The binder, a nanobody, covers a patch of bacterial dTTP/UTP pyrophosphatase made up of helical surface, an adjoining loop and the edge of a strand. The structures here are computed models, so every effect on binding is a prediction rather than a measurement.

Target sequence: MSLILASGSPRRKELLAMICPEFSVITSEVDESAITAPTPAETALALATAKCKAVAKDHPEDVVIGCDTVVDCGGRIFGKPADRNAAVAMLRELSGKGHQVHTGVCVCKGDVCRSLVATSTVRFYPIEEAAIQAYVDTPEPYDKAGGYAIQGTAALFCEGIDGCYYNIMGLPVSRLARLLREFGI

Starting nanobody: EVQLVESGGGLVQAGDSLRLSCTASGRTDDILAMAWFRQAPGKEREFVSVIRLIFGITDYADSVRGRFSISADSAKNTVYLQMNSLKPEDTAVYYCAVDTGSRVRWRRRLDGYDHWGQGTQVTVSS

Modelled complex:
Amino acid sequence: MSLILASGSPRRKELLAMICPEFSVITSEVDESAITAPTPAETALALATAKCKAVAKDHPEDVVIGCDTVVDCGGRIFGKPADRNAAVAMLRELSGKGHQVHTGVCVCKGDVCRSLVATSTVRFYPIEEAAIQAYVDTPEPYDKAGGYAIQGTAALFCEGIDGCYYNIMGLPVSRLARLLREFGI
Amino acid sequence: EVQLVESGGGLVQAGDSLRLSCTASGRTDDILAMAWFRQAPGKEREFVSVIRLIFGITDYADSVRGRFSISADSAKNTVYLQMNSLKPEDTAVYYCAVDTGSRVRWRRRLDGYDHWGQGTQVTVSS
């Protein structure tokens, strides 16, 4: 069985390994700025679908997984912070609030595609300014949507979650495992 | 490109301890796992231990379980192998290996790793 993950994310590689211990990693260029949708959840799905289909067209006999994760606070998508000031601004906005993490997943084999969107809610305590400043001086924020890693020291900001923890890390493993069974995985 | 440098090998007596180190340099951002393998003279290279970095999951060959301990210092891109209660059969060249995830394989297998160090000799005399 040939399984392809269309994502370079180290976290998604390790998460997918929980389901299937052997797979290839193949990505392609997708112009993400050209892809929009009415809601953050629909945007995550549209991006996941585009990434999946871009790889699947060259691998019609393989099962291809595309994936995209967005952080949604108040209906706005929070991307990766460009610099320290952006990271501080993101954490101030998330402080003391709930936000949502949506992961779109698309699985294709040839012309057959199935998809899902998983949503988790993350609630933050009010975060002391000194804690924000200390956190953004670590390397953690700068390659993560929303400027934080739930699995890292930002766990100390988290009051609680509702939904799949692994979805927040970037792959809703239990739902994906069920979807992959439909493809004989 | 990832470069790996092992250190800490040497000659010891049975029952002694040694600590091996392996430091990764170059493009280290994508490393998923760091592992130790060993090769005794005239034998195939065999799995010793692995640490999977994102979740901190460790695994050990049955022959070393309970005696060897693997750990990582992510800030230094370094993996350590603490080898306690050494036996003459632990004599081998010990190799560090990394998986950068271009193709994911079972972590006990040699083909699960895409970069290798040059090895460090461990000799245990009785």

Numbering runs sequentially along each chain, not by an antibody scheme. All substitutions are in the nanobody's binding loops (CDRs), and each variant is built on, and compared with, the best design so far.

## Variant 1

What happens when leucine 32 in CDR1 and isoleucine 54 in CDR2 both become tyrosine?

Result: The pair is predicted to diminish binding sharply. Leu32 originally packs against the target's Pro10, Lys13 and Glu14, and Ile54 against Pro10, Arg11 and Glu14. The variant has no reliable pose, perhaps because two rings crowd this helix.

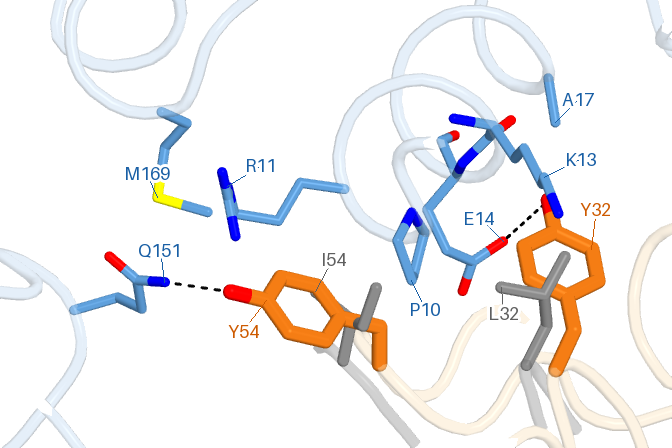
Leucine 32 and isoleucine 54 to tyrosine near target Pro10, Lys13 and Glu14, with old side chains gray, new ones orange and target residues blue. Each close-up shows one of several predicted models, with close polar atoms joined by dashes; a bond that most other predictions lack is treated as absent in the text.

## Variant 2

How do aspartate 29 to serine in CDR1 and tryptophan 106 to asparagine in CDR3 fare?

Result: This variant is more likely to bind, by the model, and both substitutions carry forward. Position 29 grazes the target's Pro10 either way. Trp106 packs on target Pro21 and Glu22 and hydrogen-bonds to the latter, whereas asparagine only brushes Glu22. These contacts do not explain the gain.

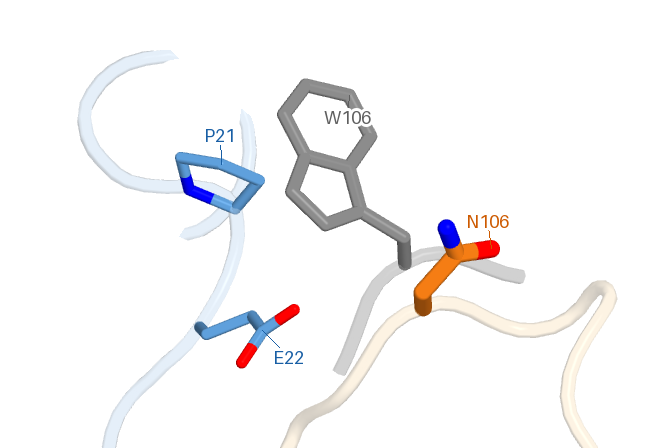
Tryptophan 106 to asparagine beside target Pro21 and Glu22.

## Variant 3

What follows from glycine 101 to serine in CDR3?

Result: Binding is predicted to diminish greatly. The Gly101 backbone hydrogen-bonds to the target's Lys13, but with serine no dependable pose emerges. The loop may need glycine's small size or backbone freedom.

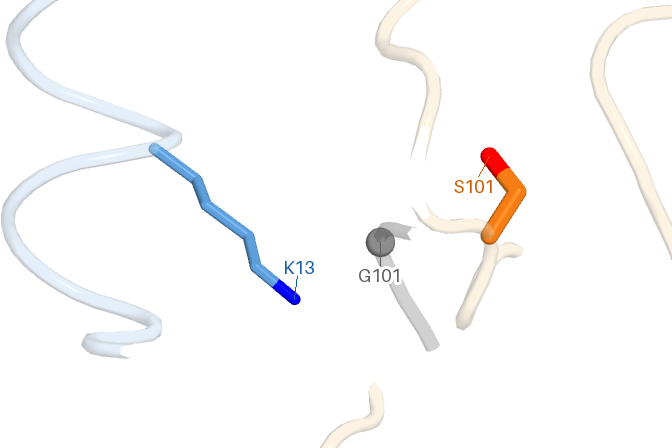
Glycine 101 to serine beside target Lys13.

## Variant 4

What about arginine 52 to glutamine in CDR2, with arginine 103 to isoleucine and asparagine 106 to tryptophan in CDR3?

Result: The model makes this variant far less likely to bind, and cannot place it confidently. Glutamine lacks the charge for Arg52's salt bridge to target Glu14. That is a plausible cause, though unisolated; Arg103 and Asn106 touch the target only lightly.

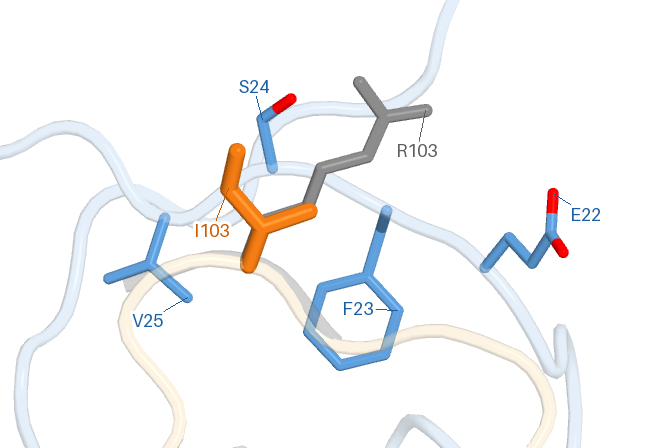
Arginine 103 to isoleucine beside target Glu22 through Val25.

## Variant 5

How does arginine 107 to lysine in CDR3 affect binding?

Result: It is predicted to boost binding and is kept. Arg107 forms a salt bridge with the target's Glu14, while lysine makes no lasting target contact, and the binder's Leu32 also stops packing on Glu14. This bridge appears dispensable, though the reason for the gain is unclear.

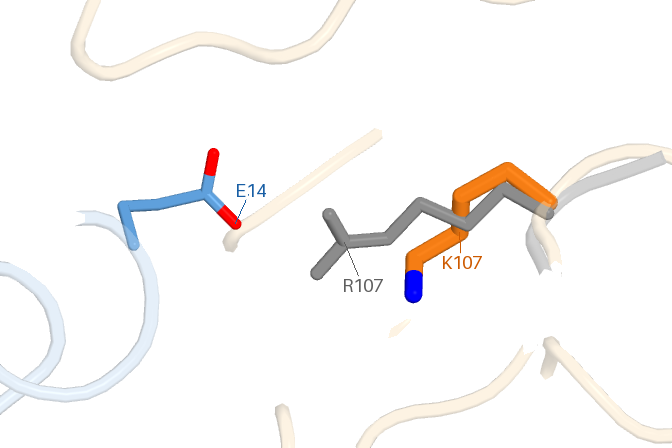
Arginine 107 to lysine near target Glu14.

## Variant 6

What does asparagine 106 to phenylalanine do?

Result: By the model, binding becomes much less likely. Asn106 only skims the target's Glu22, and phenylalanine leaves no reliable pose to explain the loss.

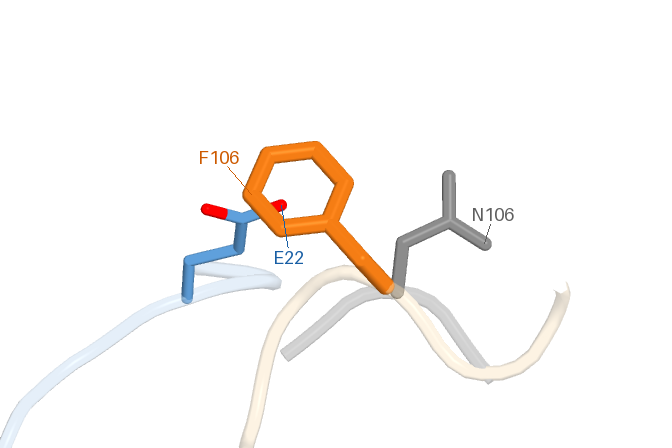
Asparagine 106 to phenylalanine near target Glu22, laid onto the earlier pose.

## Variant 7

How do serine 29 to alanine and aspartate 30 to glutamate in CDR1 fare with phenylalanine 55 to isoleucine in CDR2?

Result: Together they are predicted to diminish binding steeply. Phe55 packs against target Glu14, Leu15, Met18, Tyr166 and Met169, but isoleucine merely grazes Glu14 and Met18. Positions 29 and 30 lose light contact with target Pro10, while Leu32 regains its packing on Glu14. Lost hydrophobic packing is the likeliest cause, though it is not isolated.

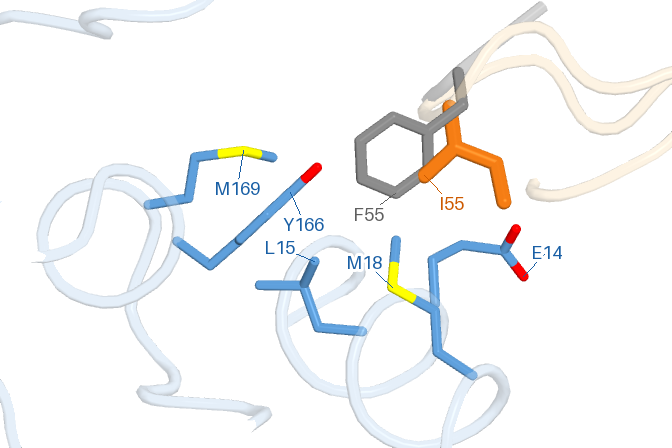
Phenylalanine 55 to isoleucine among target Leu15, Met18, Tyr166 and Met169.

## Variant 8

What comes of leucine 32 to glutamate with threonine 100 to aspartate in CDR3?

Result: The model rates binding far less likely and finds no trustworthy pose. Leu32 packs on target Pro10 and Lys13, and the Thr100 backbone hydrogen-bonds to Lys13. Acids might complement that lysine, but could also be repelled by the target's neighboring Glu14.

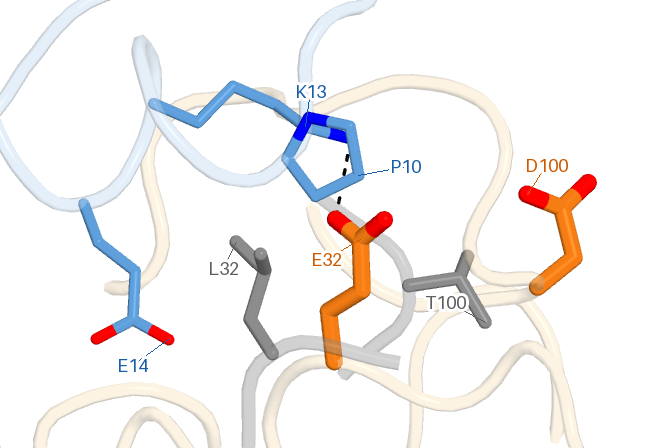
Leucine 32 to glutamate and threonine 100 to aspartate near target Pro10, Lys13 and Glu14.

## Variant 9

What if leucine 32 becomes proline, isoleucine 54 valine and arginine 103 glycine?

Result: The trio is predicted to diminish binding markedly, and its placement is uncertain. Leu32 and Ile54, which pack on the target helix carrying Glu14, both shrink, and Arg103's faint contact with target Phe23 through Val25 gives way. Proline and glycine may also reshape the loops, so no single cause stands out.

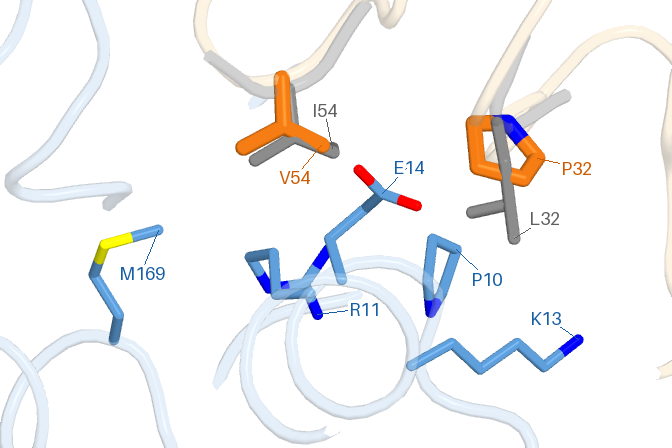
Leucine 32 to proline and isoleucine 54 to valine near target Pro10 and Glu14, laid onto the earlier pose.

## Variant 10

How does leucine 32 to glycine fare alone?

Result: It is much less likely to bind, by the model. Packing on target Pro10 and Lys13 disappears, leaving a faint touch on Glu14. The binder's Ile54 gains packing on target Arg11, and its Arg105 a salt bridge to target Glu22, but these apparently cannot compensate.

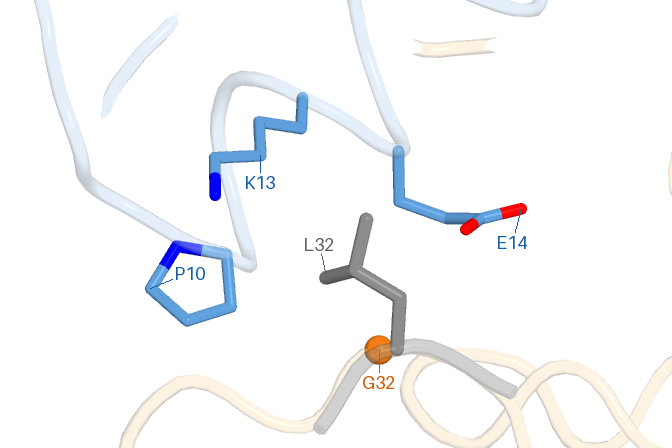
Leucine 32 to glycine beside target Pro10, Lys13 and Glu14.

## Variant 11

What is the effect of asparagine 106 to glutamine?

Result: Predicted binding is essentially unchanged, and asparagine stays. The longer amide packs on the target's Glu22 instead of grazing it, with no evident benefit.

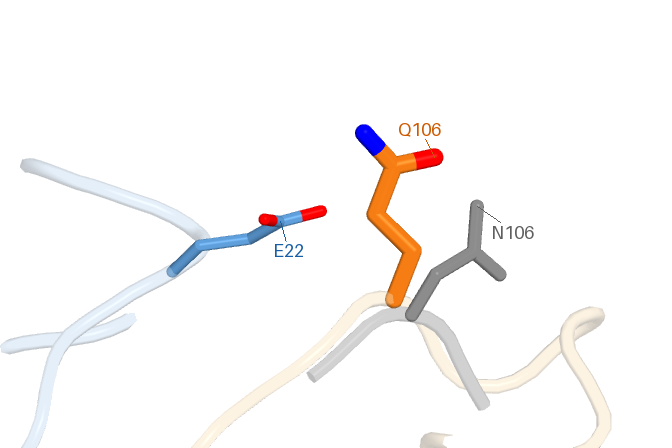
Asparagine 106 to glutamine beside target Glu22.

## Variant 12

What happens with valine 104 to proline and asparagine 106 to aspartate, both in CDR3?

Result: Binding is predicted to diminish heavily, with no settled pose. Val104 packs on the target's Phe23 and pairs with it backbone to backbone. Proline lacks a backbone NH to donate, and aspartate brings negative charge near target Glu22; either could be responsible.

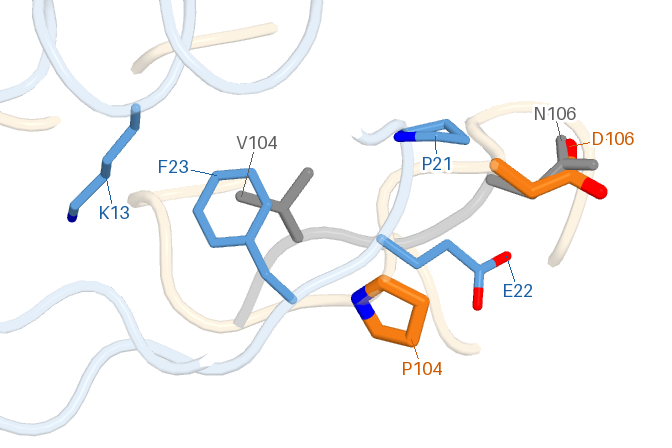
Valine 104 to proline and asparagine 106 to aspartate near target Glu22 and Phe23, laid onto the earlier pose.

## Variant 13

How about isoleucine 54 to alanine, glycine 101 to isoleucine and, in CDR3, arginine 105 to tryptophan?

Result: This combination is far less likely to bind, by the model, and has no convincing pose. Ile54 packs on target Glu14, Gly101 hydrogen-bonds to target Lys13, and Arg105 brushes target Pro21 and Glu22. Given variant 3, losing the glycine may be enough.

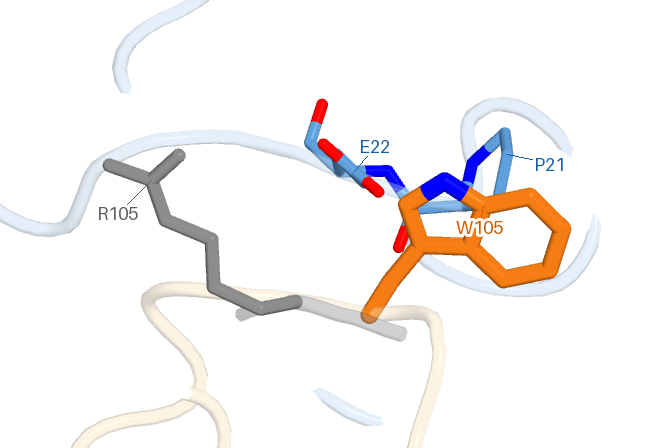
Arginine 105 to tryptophan near target Pro21 and Glu22, laid onto the earlier pose.

## Variant 14

What does arginine 52 to leucine do?

Result: The substitution is predicted to diminish binding severely. Leucine cannot form the salt bridge to target Glu14, and no reliable pose remains. Unlike the former Arg107 bridge, this one seems necessary.

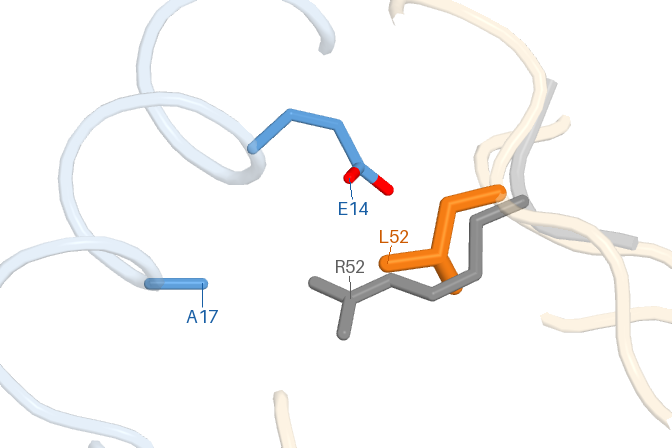
Arginine 52 to leucine near target Glu14 and Ala17.

## Variant 15

What follows from leucine 32 to alanine?

Result: Binding is again much less likely in the model, and the pose is uncertain. A methyl group probably cannot reproduce leucine's packing on target Pro10 and Lys13.

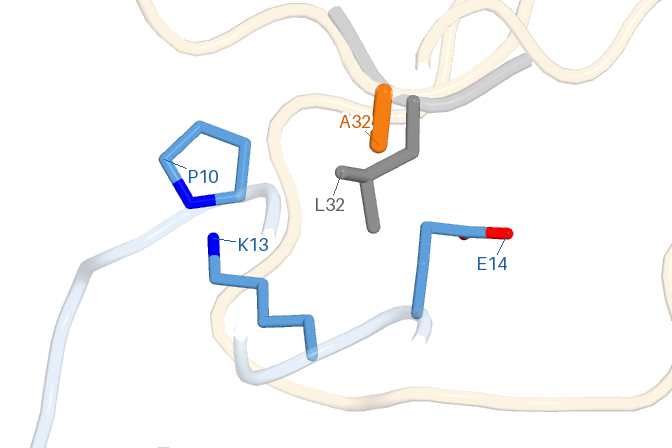
Leucine 32 to alanine near target Pro10, Lys13 and Glu14.

## Variant 16

How do serine 102 to valine, asparagine 106 to phenylalanine and glycine 112 to alanine, all in CDR3, fare together?

Result: They are predicted to boost binding, and all carry forward. Phe106 now packs on target Pro21 and Glu22, with a backbone hydrogen bond to Glu22. The binder's Arg109 gains a salt bridge to Glu22, while its Phe55 stops packing on target Glu14. Position 102 still only grazes target Val25, and 112 has no steady contact. Since phenylalanine alone fares poorly in variant 6, one or both companions may shape the loop to accommodate it.

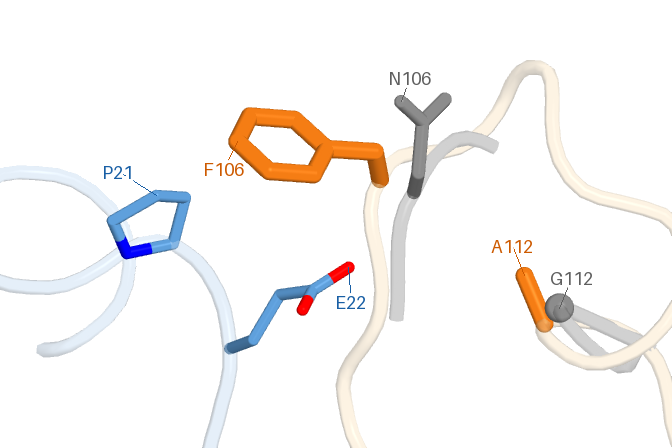
Asparagine 106 to phenylalanine and glycine 112 to alanine, with target Pro21 and Glu22.

## Variant 17

What comes of glycine 101 to glutamine?

Result: The model finds binding far less likely and offers no dependable pose. As with serine, a side chain may disturb the backbone that hydrogen-bonds to target Lys13.

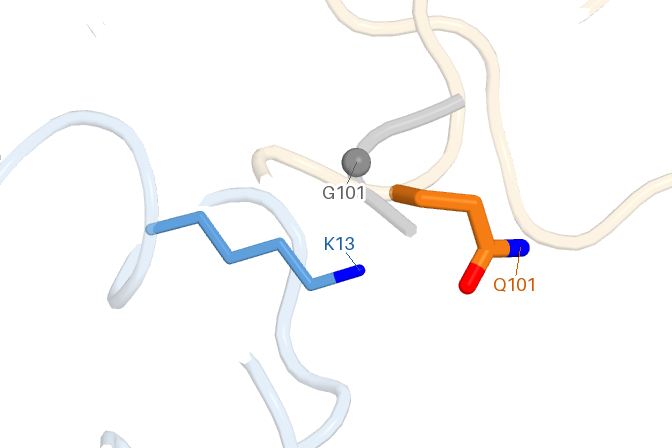
Glycine 101 to glutamine near target Lys13, laid onto the earlier pose.

## Variant 18

What is the effect of phenylalanine 55 to tryptophan?

Result: It is predicted to diminish binding substantially. Tryptophan keeps the packing on target Leu15, Met18 and Met169 but loses Tyr166. The binder's Val102 gains a backbone hydrogen bond to target Val25, while Phe106 loses its bond to target Glu22. The larger ring may fit poorly and shift the binder.

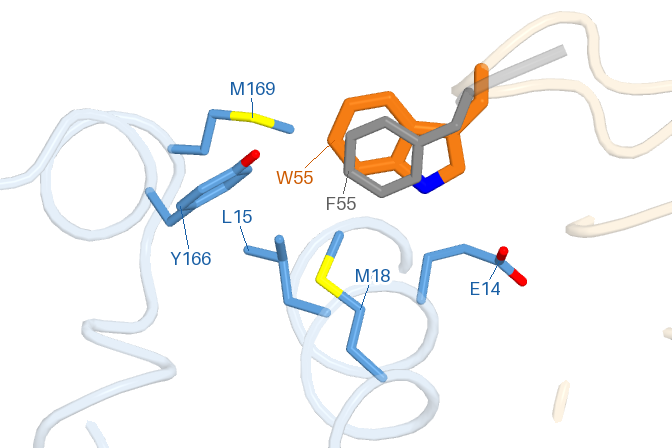
Phenylalanine 55 to tryptophan among target Leu15, Met18, Tyr166 and Met169.

## What this target wants

Variant 16 is the best overall, with a confidently modeled interface, and is predicted to be far more likely to bind than the starting design. It carries Ser29, Val102, Phe106, Lys107 and Ala112.

Final nanobody: EVQLVESGGGLVQAGDSLRLSCTASGRTSDILAMAWFRQAPGKEREFVSVIRLIFGITDYADSVRGRFSISADSAKNTVYLQMNSLKPEDTAVYYCAVDTGVRVRFKRRLDAYDHWGQGTQVTVSS

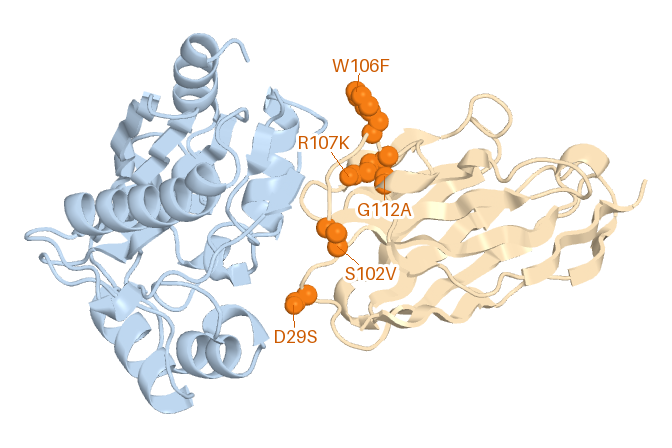
The final complex, with the target pale blue, the binder pale orange and side chains that differ from the start as orange spheres.

On the target's helices, the predictions favor Leu32 against Pro10 and Lys13, positively charged Arg52 paired with Glu14, and Phe55 on the hydrophobic patch of Leu15, Met18, Tyr166 and Met169. Ile54 also packs here, though it is never changed alone. In CDR3 they favor backbone hydrogen bonds from Thr100 and Gly101 to target Lys13, and from Val104 to target Phe23. The target's Glu22 is met by Arg105, Arg109 and Phe106, that ring being favored only with its companion substitutions.

The predictions argue against shrinking Leu32, removing Arg52's charge, giving position 101 a side chain, or swapping Phe55 for a bulkier ring or, less certainly, a smaller side chain. They also caution against counting on extra contacts, since giving up the Arg107 salt bridge improves predicted binding.